The target is a plasmid stabilization protein from Bacteroidota.

Target sequence: MALKIKWSKYADQNFDRILGYLEAEWGEIVTRAFVRRTYEFLDLLAEFPEIGSVENQEKQIRGFVLVKHVTVFYICKDDSIILLNFYDNRQKPSQRKK

Starting minibinder sequence: MKKLTLKEAAEAMLKTLGKVLLKNPNISDDDISFITHILIHEFGLESIKGYSEESIVKYLIDEVGLSKEQAEHLAKVVMEVVEYEEEERRRQ

All structures are computed, and the effects on binding are estimates that have not been tested by experiment.

## Mutant 1: H41K

Consider H41K, in helix 2 of the binder. Relative to the starting design, predicted affinity for the target is lowered. His41 rests against target Arg37 and Val67. Lysine keeps the Arg37 contact but loses Val67 and brings a positive charge close to the arginine, so repulsion probably contributes. The starting sequence remains the working design.

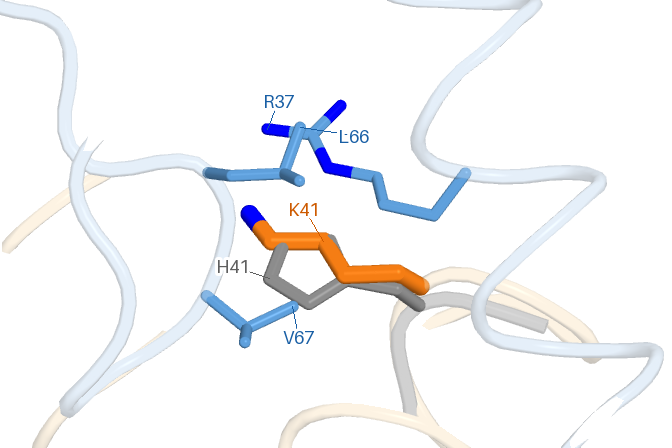
H41K beside target Arg37, Leu66 and Val67, with the old side chain in gray, the new one in orange and target residues in blue. Only one of the repeated predictions is pictured each time, with dashes for its possible hydrogen bonds; the text goes by what most predictions agree on, which may be fewer bonds.

## Mutant 2: Y84W

The Y84W mutant's predicted affinity, compared with that of the working design, is higher. Both aromatic residues lie against target Lys68 from binder helix 5, and the larger indole may cover the lysine's aliphatic stem better. Elsewhere, binder Asp30, Ser33 and His37 gain contacts with target His69, Lys68 and Val67, respectively, while binder Thr16 loses target Ile29 and binder Phe34 loses target His69. Some of the benefit may therefore be indirect. Y84W is carried forward.

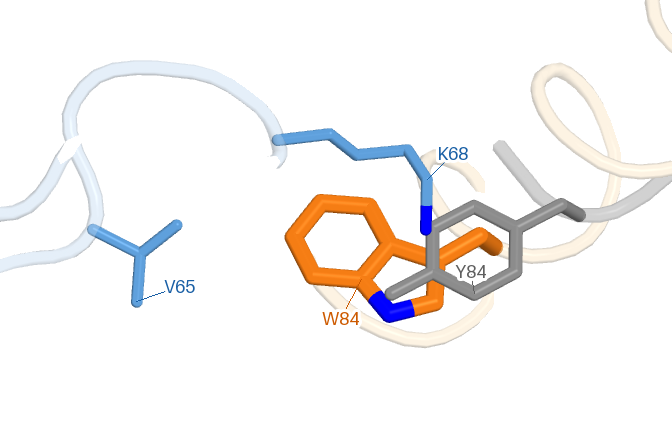
Y84W with target Val65 and Lys68.

## Mutant 3: D31W

After D31W, in helix 2, the computed affinity is much lower. Binder Asp31 forms a hydrogen bond with target Tyr21 and a salt bridge with target Arg90. Tryptophan touches both, along with target Trp26, but makes neither polar interaction. The added packing, including a restored contact between binder Thr16 and target Ile29, apparently cannot replace a well-placed carboxylate. Asp31 is retained.

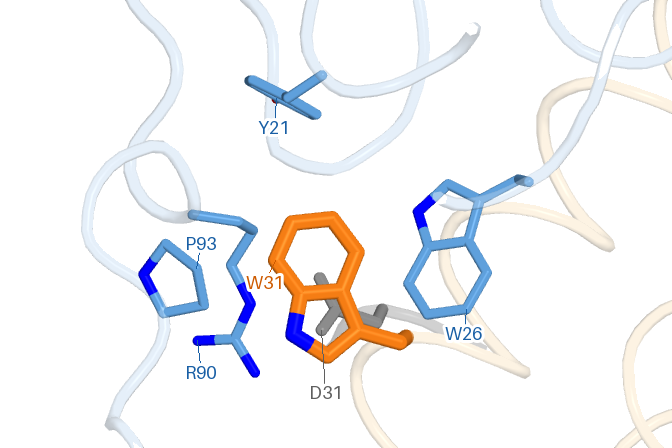
D31W among target Tyr21, Trp26, Arg90 and Pro93.

## Mutant 4: K23S

Consider K23S, in helix 1. Relative to the working design, modeled affinity is neither appreciably raised nor lowered. Neither lysine nor serine holds a persistent contact with the target here, which probably explains why shortening the side chain and removing its charge matter little. The mutation is not adopted.

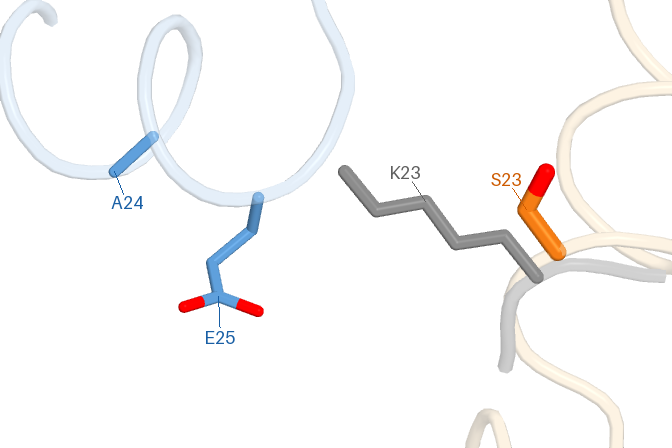
K23S with target Ala24 and Glu25.

## Mutant 5: H37Y

The H37Y mutant's affinity is predicted to be far below that of the working design. His37, in binder helix 2, lies against target Val67 and Lys68 and hydrogen-bonds to the Lys68 backbone. Tyrosine preserves the packing but not the bond. Binder Val81 and Trp84 also lose contact with target Lys68, although binder Phe34 regains target His69. The longer phenol seems unable to place its donor where the imidazole does. His37 stays.

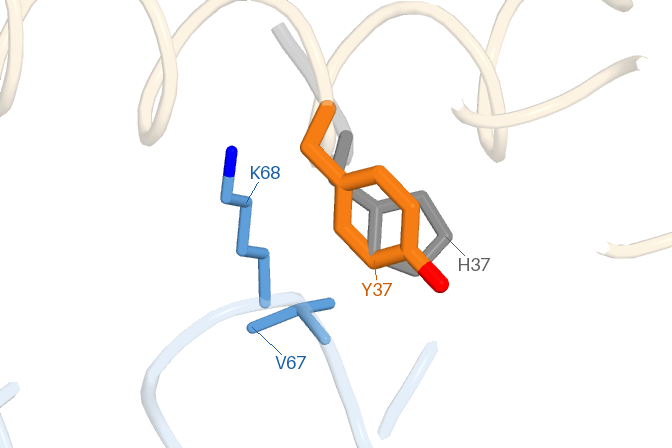
H37Y next to target Val67 and Lys68.

## Mutant 6: H37M

After H37M, the expected affinity is much lower. Methionine also reaches target Val67 and Lys68, but its side chain has no donor for the backbone hydrogen bond. Binder Val81 loses target Lys68, while binder Gln92 picks up target Phe64. Since an aromatic and a flexible replacement both fare badly, the histidine's hydrogen bond is the likely requirement. The working design is unchanged.

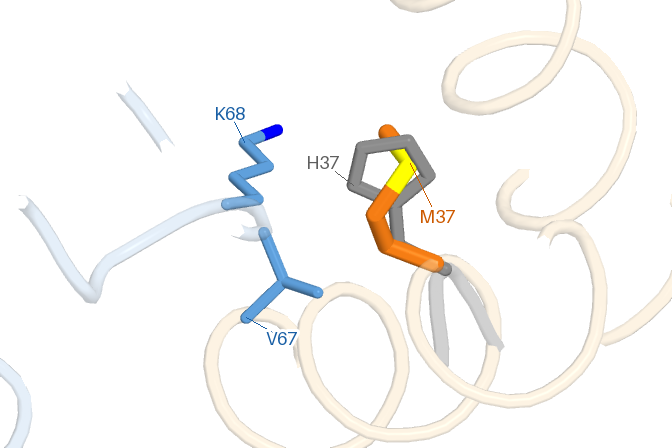
H37M with target Val67 and Lys68.

## Mutant 7: K19N

Consider K19N, in helix 1. Predicted affinity is about level with that of the working design. Position 19 makes no lasting contact with the target as either lysine or asparagine, so exchanging these polar residues presumably leaves the interface undisturbed. Lys19 is kept.

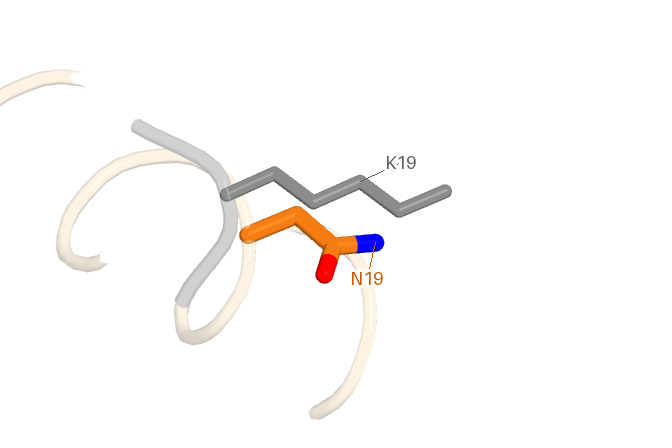
K19N, with no target residue near enough to be drawn.

## Mutant 8: H41S

The H41S mutant's computed affinity, compared with that of the working design, is much lower. Serine still touches target Arg37, but binder Asp30, Ser33 and His37 lose their respective contacts with target His69, Lys68 and Val67. Binder Thr16 and Phe34 regain target Ile29 and His69. This reverses the shifts that accompanied Y84W and suggests that a side chain as small as serine seats helix 2 less well. The mutation is discarded.

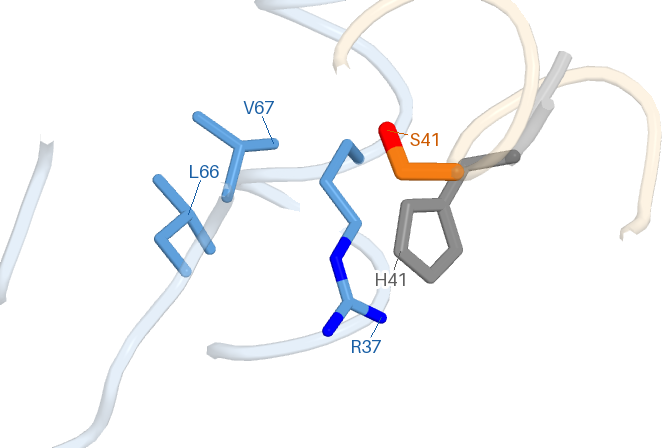
H41S near target Arg37, Leu66 and Val67.

## Mutant 9: F34D

After F34D, in helix 2, the modeled affinity is lower. Binder Phe34 sits among target Tyr21, Leu22, Val67, Val70 and Arg90. Aspartate instead touches target His69 and forms a salt bridge with Arg90. The hydrogen bond from binder Asp31 to target Tyr21 disappears, as do the contacts of binder Asp30 and Ser33 with target His69 and Lys68. The new ion pair seems a poor exchange for nonpolar packing, and F34D is not kept.

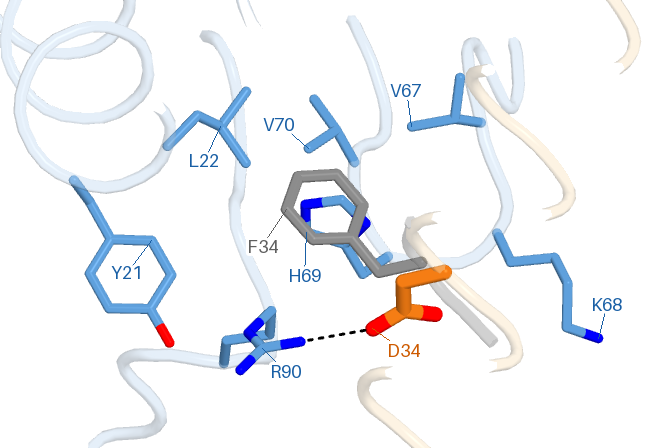
F34D with target residues including Tyr21, Leu22, His69 and Arg90.

## Mutant 10: F34M

Consider F34M. Relative to the working design, predicted affinity is raised. Methionine maintains contact with target Tyr21, Val70 and Arg90 but no longer reaches Leu22 or Val67, so the contacts alone do not explain the gain. A flexible, nonpolar chain may fit this site with less strain than a rigid ring. F34M joins Y84W in the working design.

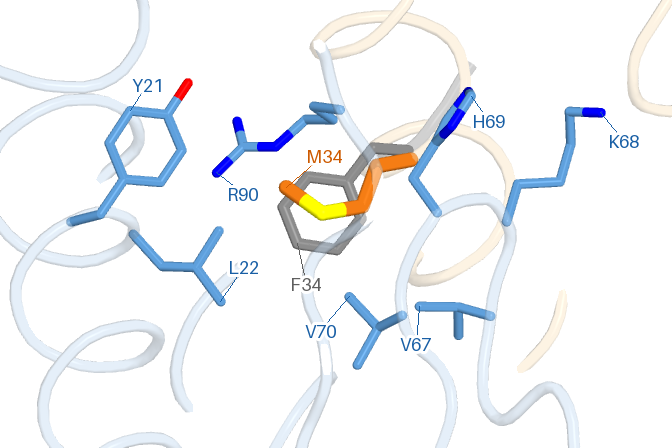
F34M with target residues including Tyr21, Leu22, Val67, Val70 and Arg90.

## Mutant 11: M34W

The M34W mutant's affinity is expected to be much lower than that of the working design. Tryptophan keeps methionine's partners and adds target Ile18, Leu22 and His69. However, binder Asp31 loses its hydrogen bond to target Tyr21 while gaining contact with target Trp26, and binder Asp30 parts from target Arg90. The bulky indole probably crowds the site at the expense of its polar neighbors. Met34 remains.

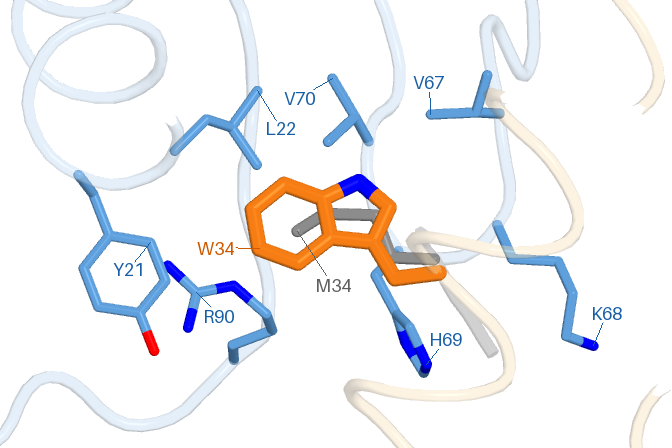
M34W amid target residues including Tyr21, Leu22, His69, Val70 and Arg90.

## Mutant 12: I38A

After I38A, in helix 2, the predicted affinity is far lower. Binder Ile38 occupies a hydrophobic patch formed by target Leu22, Val30, Ala33, Phe34 and Val67. The alanine mutant cannot be placed reliably on the target, so its contacts are unknown. A methyl group would probably leave much of this patch unfilled. Ile38 is retained.

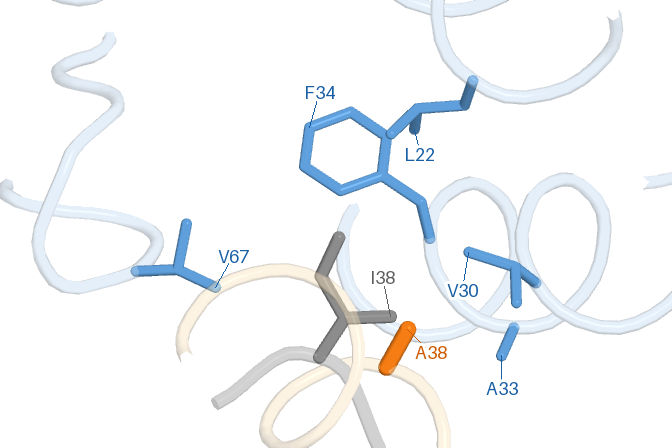
I38A with target Leu22, Val30, Ala33, Phe34 and Val67.

## Mutant 13: I35A

Consider I35A, one turn earlier in helix 2. Computed affinity rises above that of the working design. Binder Ile35 touches target Trp26 and Val30, whereas alanine keeps only Trp26. Losing a contact does not itself account for the improvement. Alanine's high helix propensity may help, or its small size may ease crowding beside the target's indole. I35A is carried forward with Y84W and F34M.

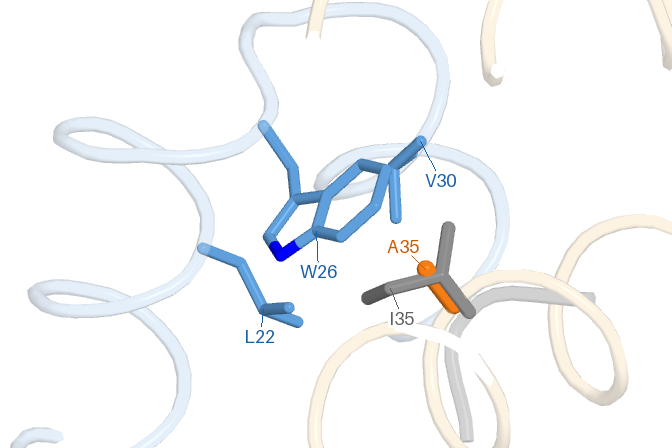
I35A beside target Leu22, Trp26 and Val30.

## Mutant 14: I38F

The I38F mutant's modeled affinity, compared with that of the working design, is lower. Phenylalanine stays on the hydrophobic patch but trades target Val30 for Arg37. Binder Ser33 and Met34 leave target Lys68 and Val70 for His69, to which Ser33 now hydrogen-bonds, and binder His37 loses its bond to the target Lys68 backbone. The ring appears to push helix 2 out of its preferred position. The isoleucine stays.

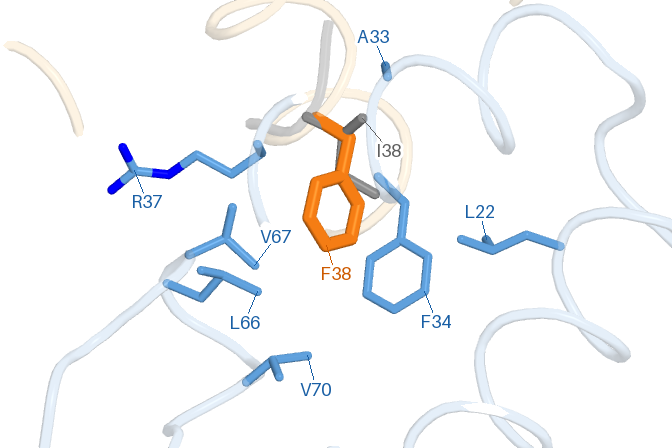
I38F with target residues including Leu22, Ala33, Phe34, Arg37 and Val67.

## Mutant 15: D30E

After D30E, in helix 2, the expected affinity is about the same. Both acidic residues lie against target His69 and Arg90. The charge is conserved, and the site seems to have room for an extra methylene group without benefiting from it. The working design keeps Asp30.

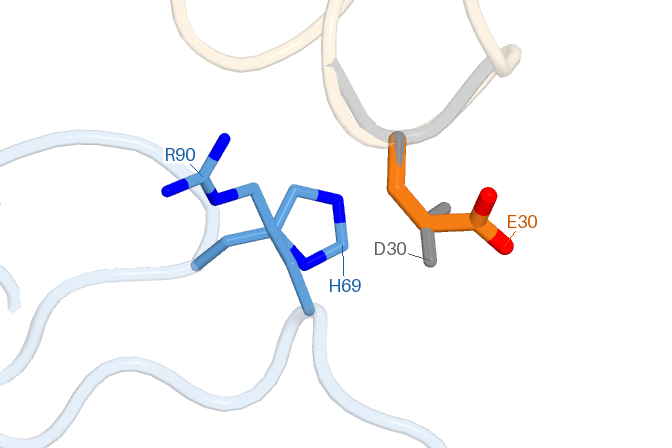
D30E alongside target His69 and Arg90.

## Mutant 16: H41M

Consider H41M. Relative to the working design, predicted affinity is essentially unaltered. Methionine leans on target Arg37 as histidine does, and only the contact between binder Ser33 and target Lys68 is lost. Taken with the lysine and serine mutants, this suggests that position 41 needs reasonable bulk without a positive charge, though not necessarily an imidazole. His41 is kept.

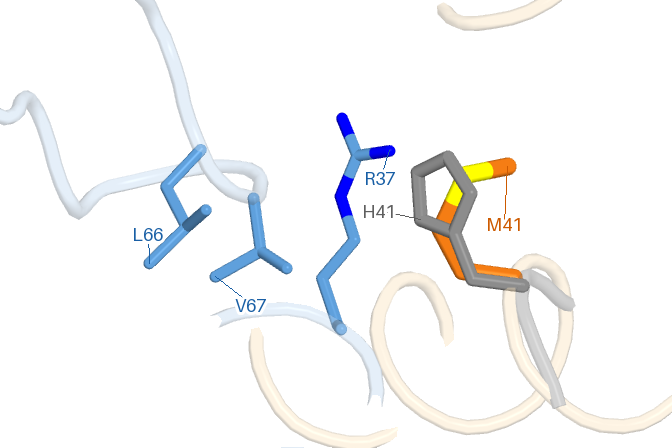
H41M with target Arg37, Leu66 and Val67.

## Mutant 17: L39W

The L39W mutant's affinity is computed to be far below that of the working design. Leu39, in binder helix 2, meets target Val30, and tryptophan extends to target Ile29 as well. No contact is lost that would explain the drop. The indole may simply be too large for the space between the binder and the target helix. Leu39 remains.

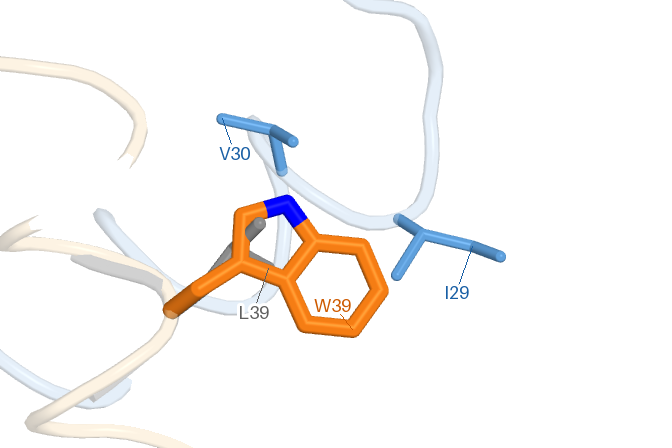
L39W next to target Ile29 and Val30.

## Mutant 18: L21V

After L21V, in helix 1, the modeled affinity is roughly unchanged. Binder Leu21 only grazes target Trp26, and the shorter valine makes no consistent contact. A hydrogen bond appears between binder Asp30 and target His69 without an evident net benefit. Position 21 seems peripheral, and the mutation is not adopted.

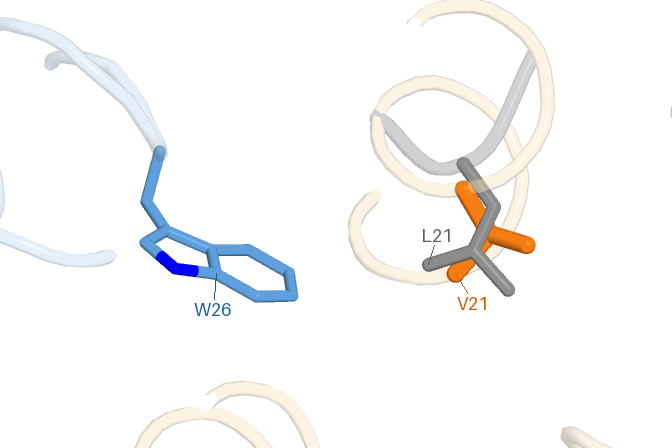
L21V with target Trp26.

## Mutant 19: L17K

Consider L17K, also in helix 1. Relative to the working design, predicted affinity is sharply lowered. Leucine and lysine both touch target Trp26, so the contacts do not distinguish them. A plausible cause is the cost of burying a charge beside that ring, which might also disturb the binder's own helix packing. Leu17 is retained.

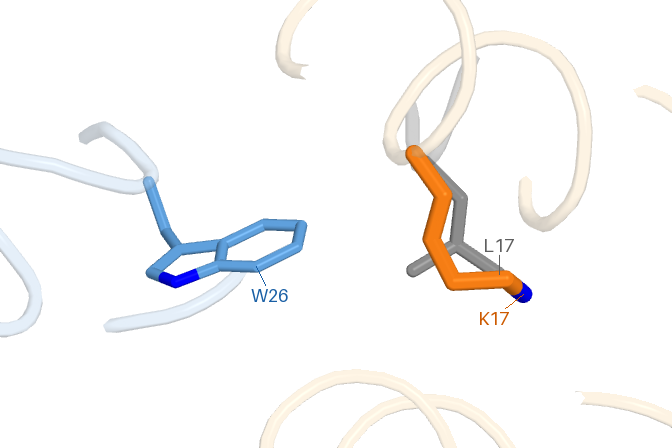
L17K beside target Trp26.

## Final design and target preferences

The best design of the series combines F34M, I35A and Y84W. Its predicted affinity is much higher than that of the starting design, and its interface is modeled with confidence.

Final sequence: MKKLTLKEAAEAMLKTLGKVLLKNPNISDDDISMATHILIHEFGLESIKGYSEESIVKYLIDEVGLSKEQAEHLAKVVMEVVEWEEEERRRQ

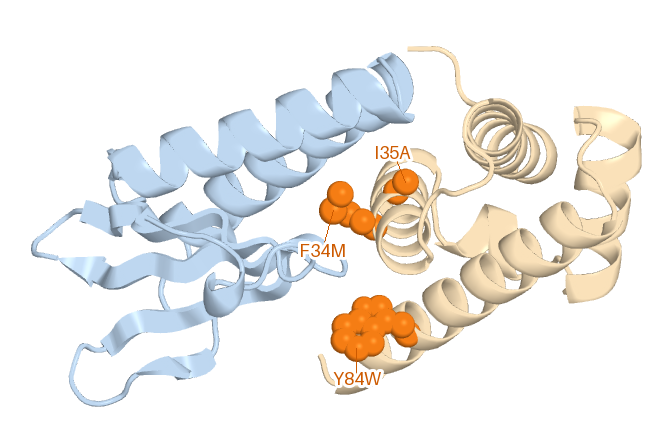
The whole final complex, with the target in pale blue, the binder in pale orange and side chains that differ from the start as orange spheres.

The predictions favor an interface carried by binder helix 2, with nonpolar side chains matched in size to their sites. Ile38 fills the patch around target Leu22, Val30 and Phe34, flexible Met34 meets target Val70 and Arg90, and Leu39 covers target Val30. Small Ala35 suits target Trp26, which binder Leu17, Val20 and Ile27 also surround.

Around this core, the models favor binder Asp31 for its bonds to target Tyr21 and Arg90, and binder His37 for its hydrogen bond to the target Lys68 backbone. Trp84, from binder helix 5, is preferred over tyrosine against the same lysine. Histidine or methionine serves at position 41, opposite target Arg37. Binder Glu42 forms a salt bridge with target Arg36, although no mutant tests its contribution. Positions 19, 21, 23 and 30 tolerate the substitutions tried.

The predictions disfavor tryptophan at binder positions 31, 34 and 39, alanine or phenylalanine at 38, aspartate at 34, lysine at 17 or 41, serine at 41, and replacements that remove the His37 hydrogen bond. Overall, they reward close fit and preserved polar bonds more than added bulk.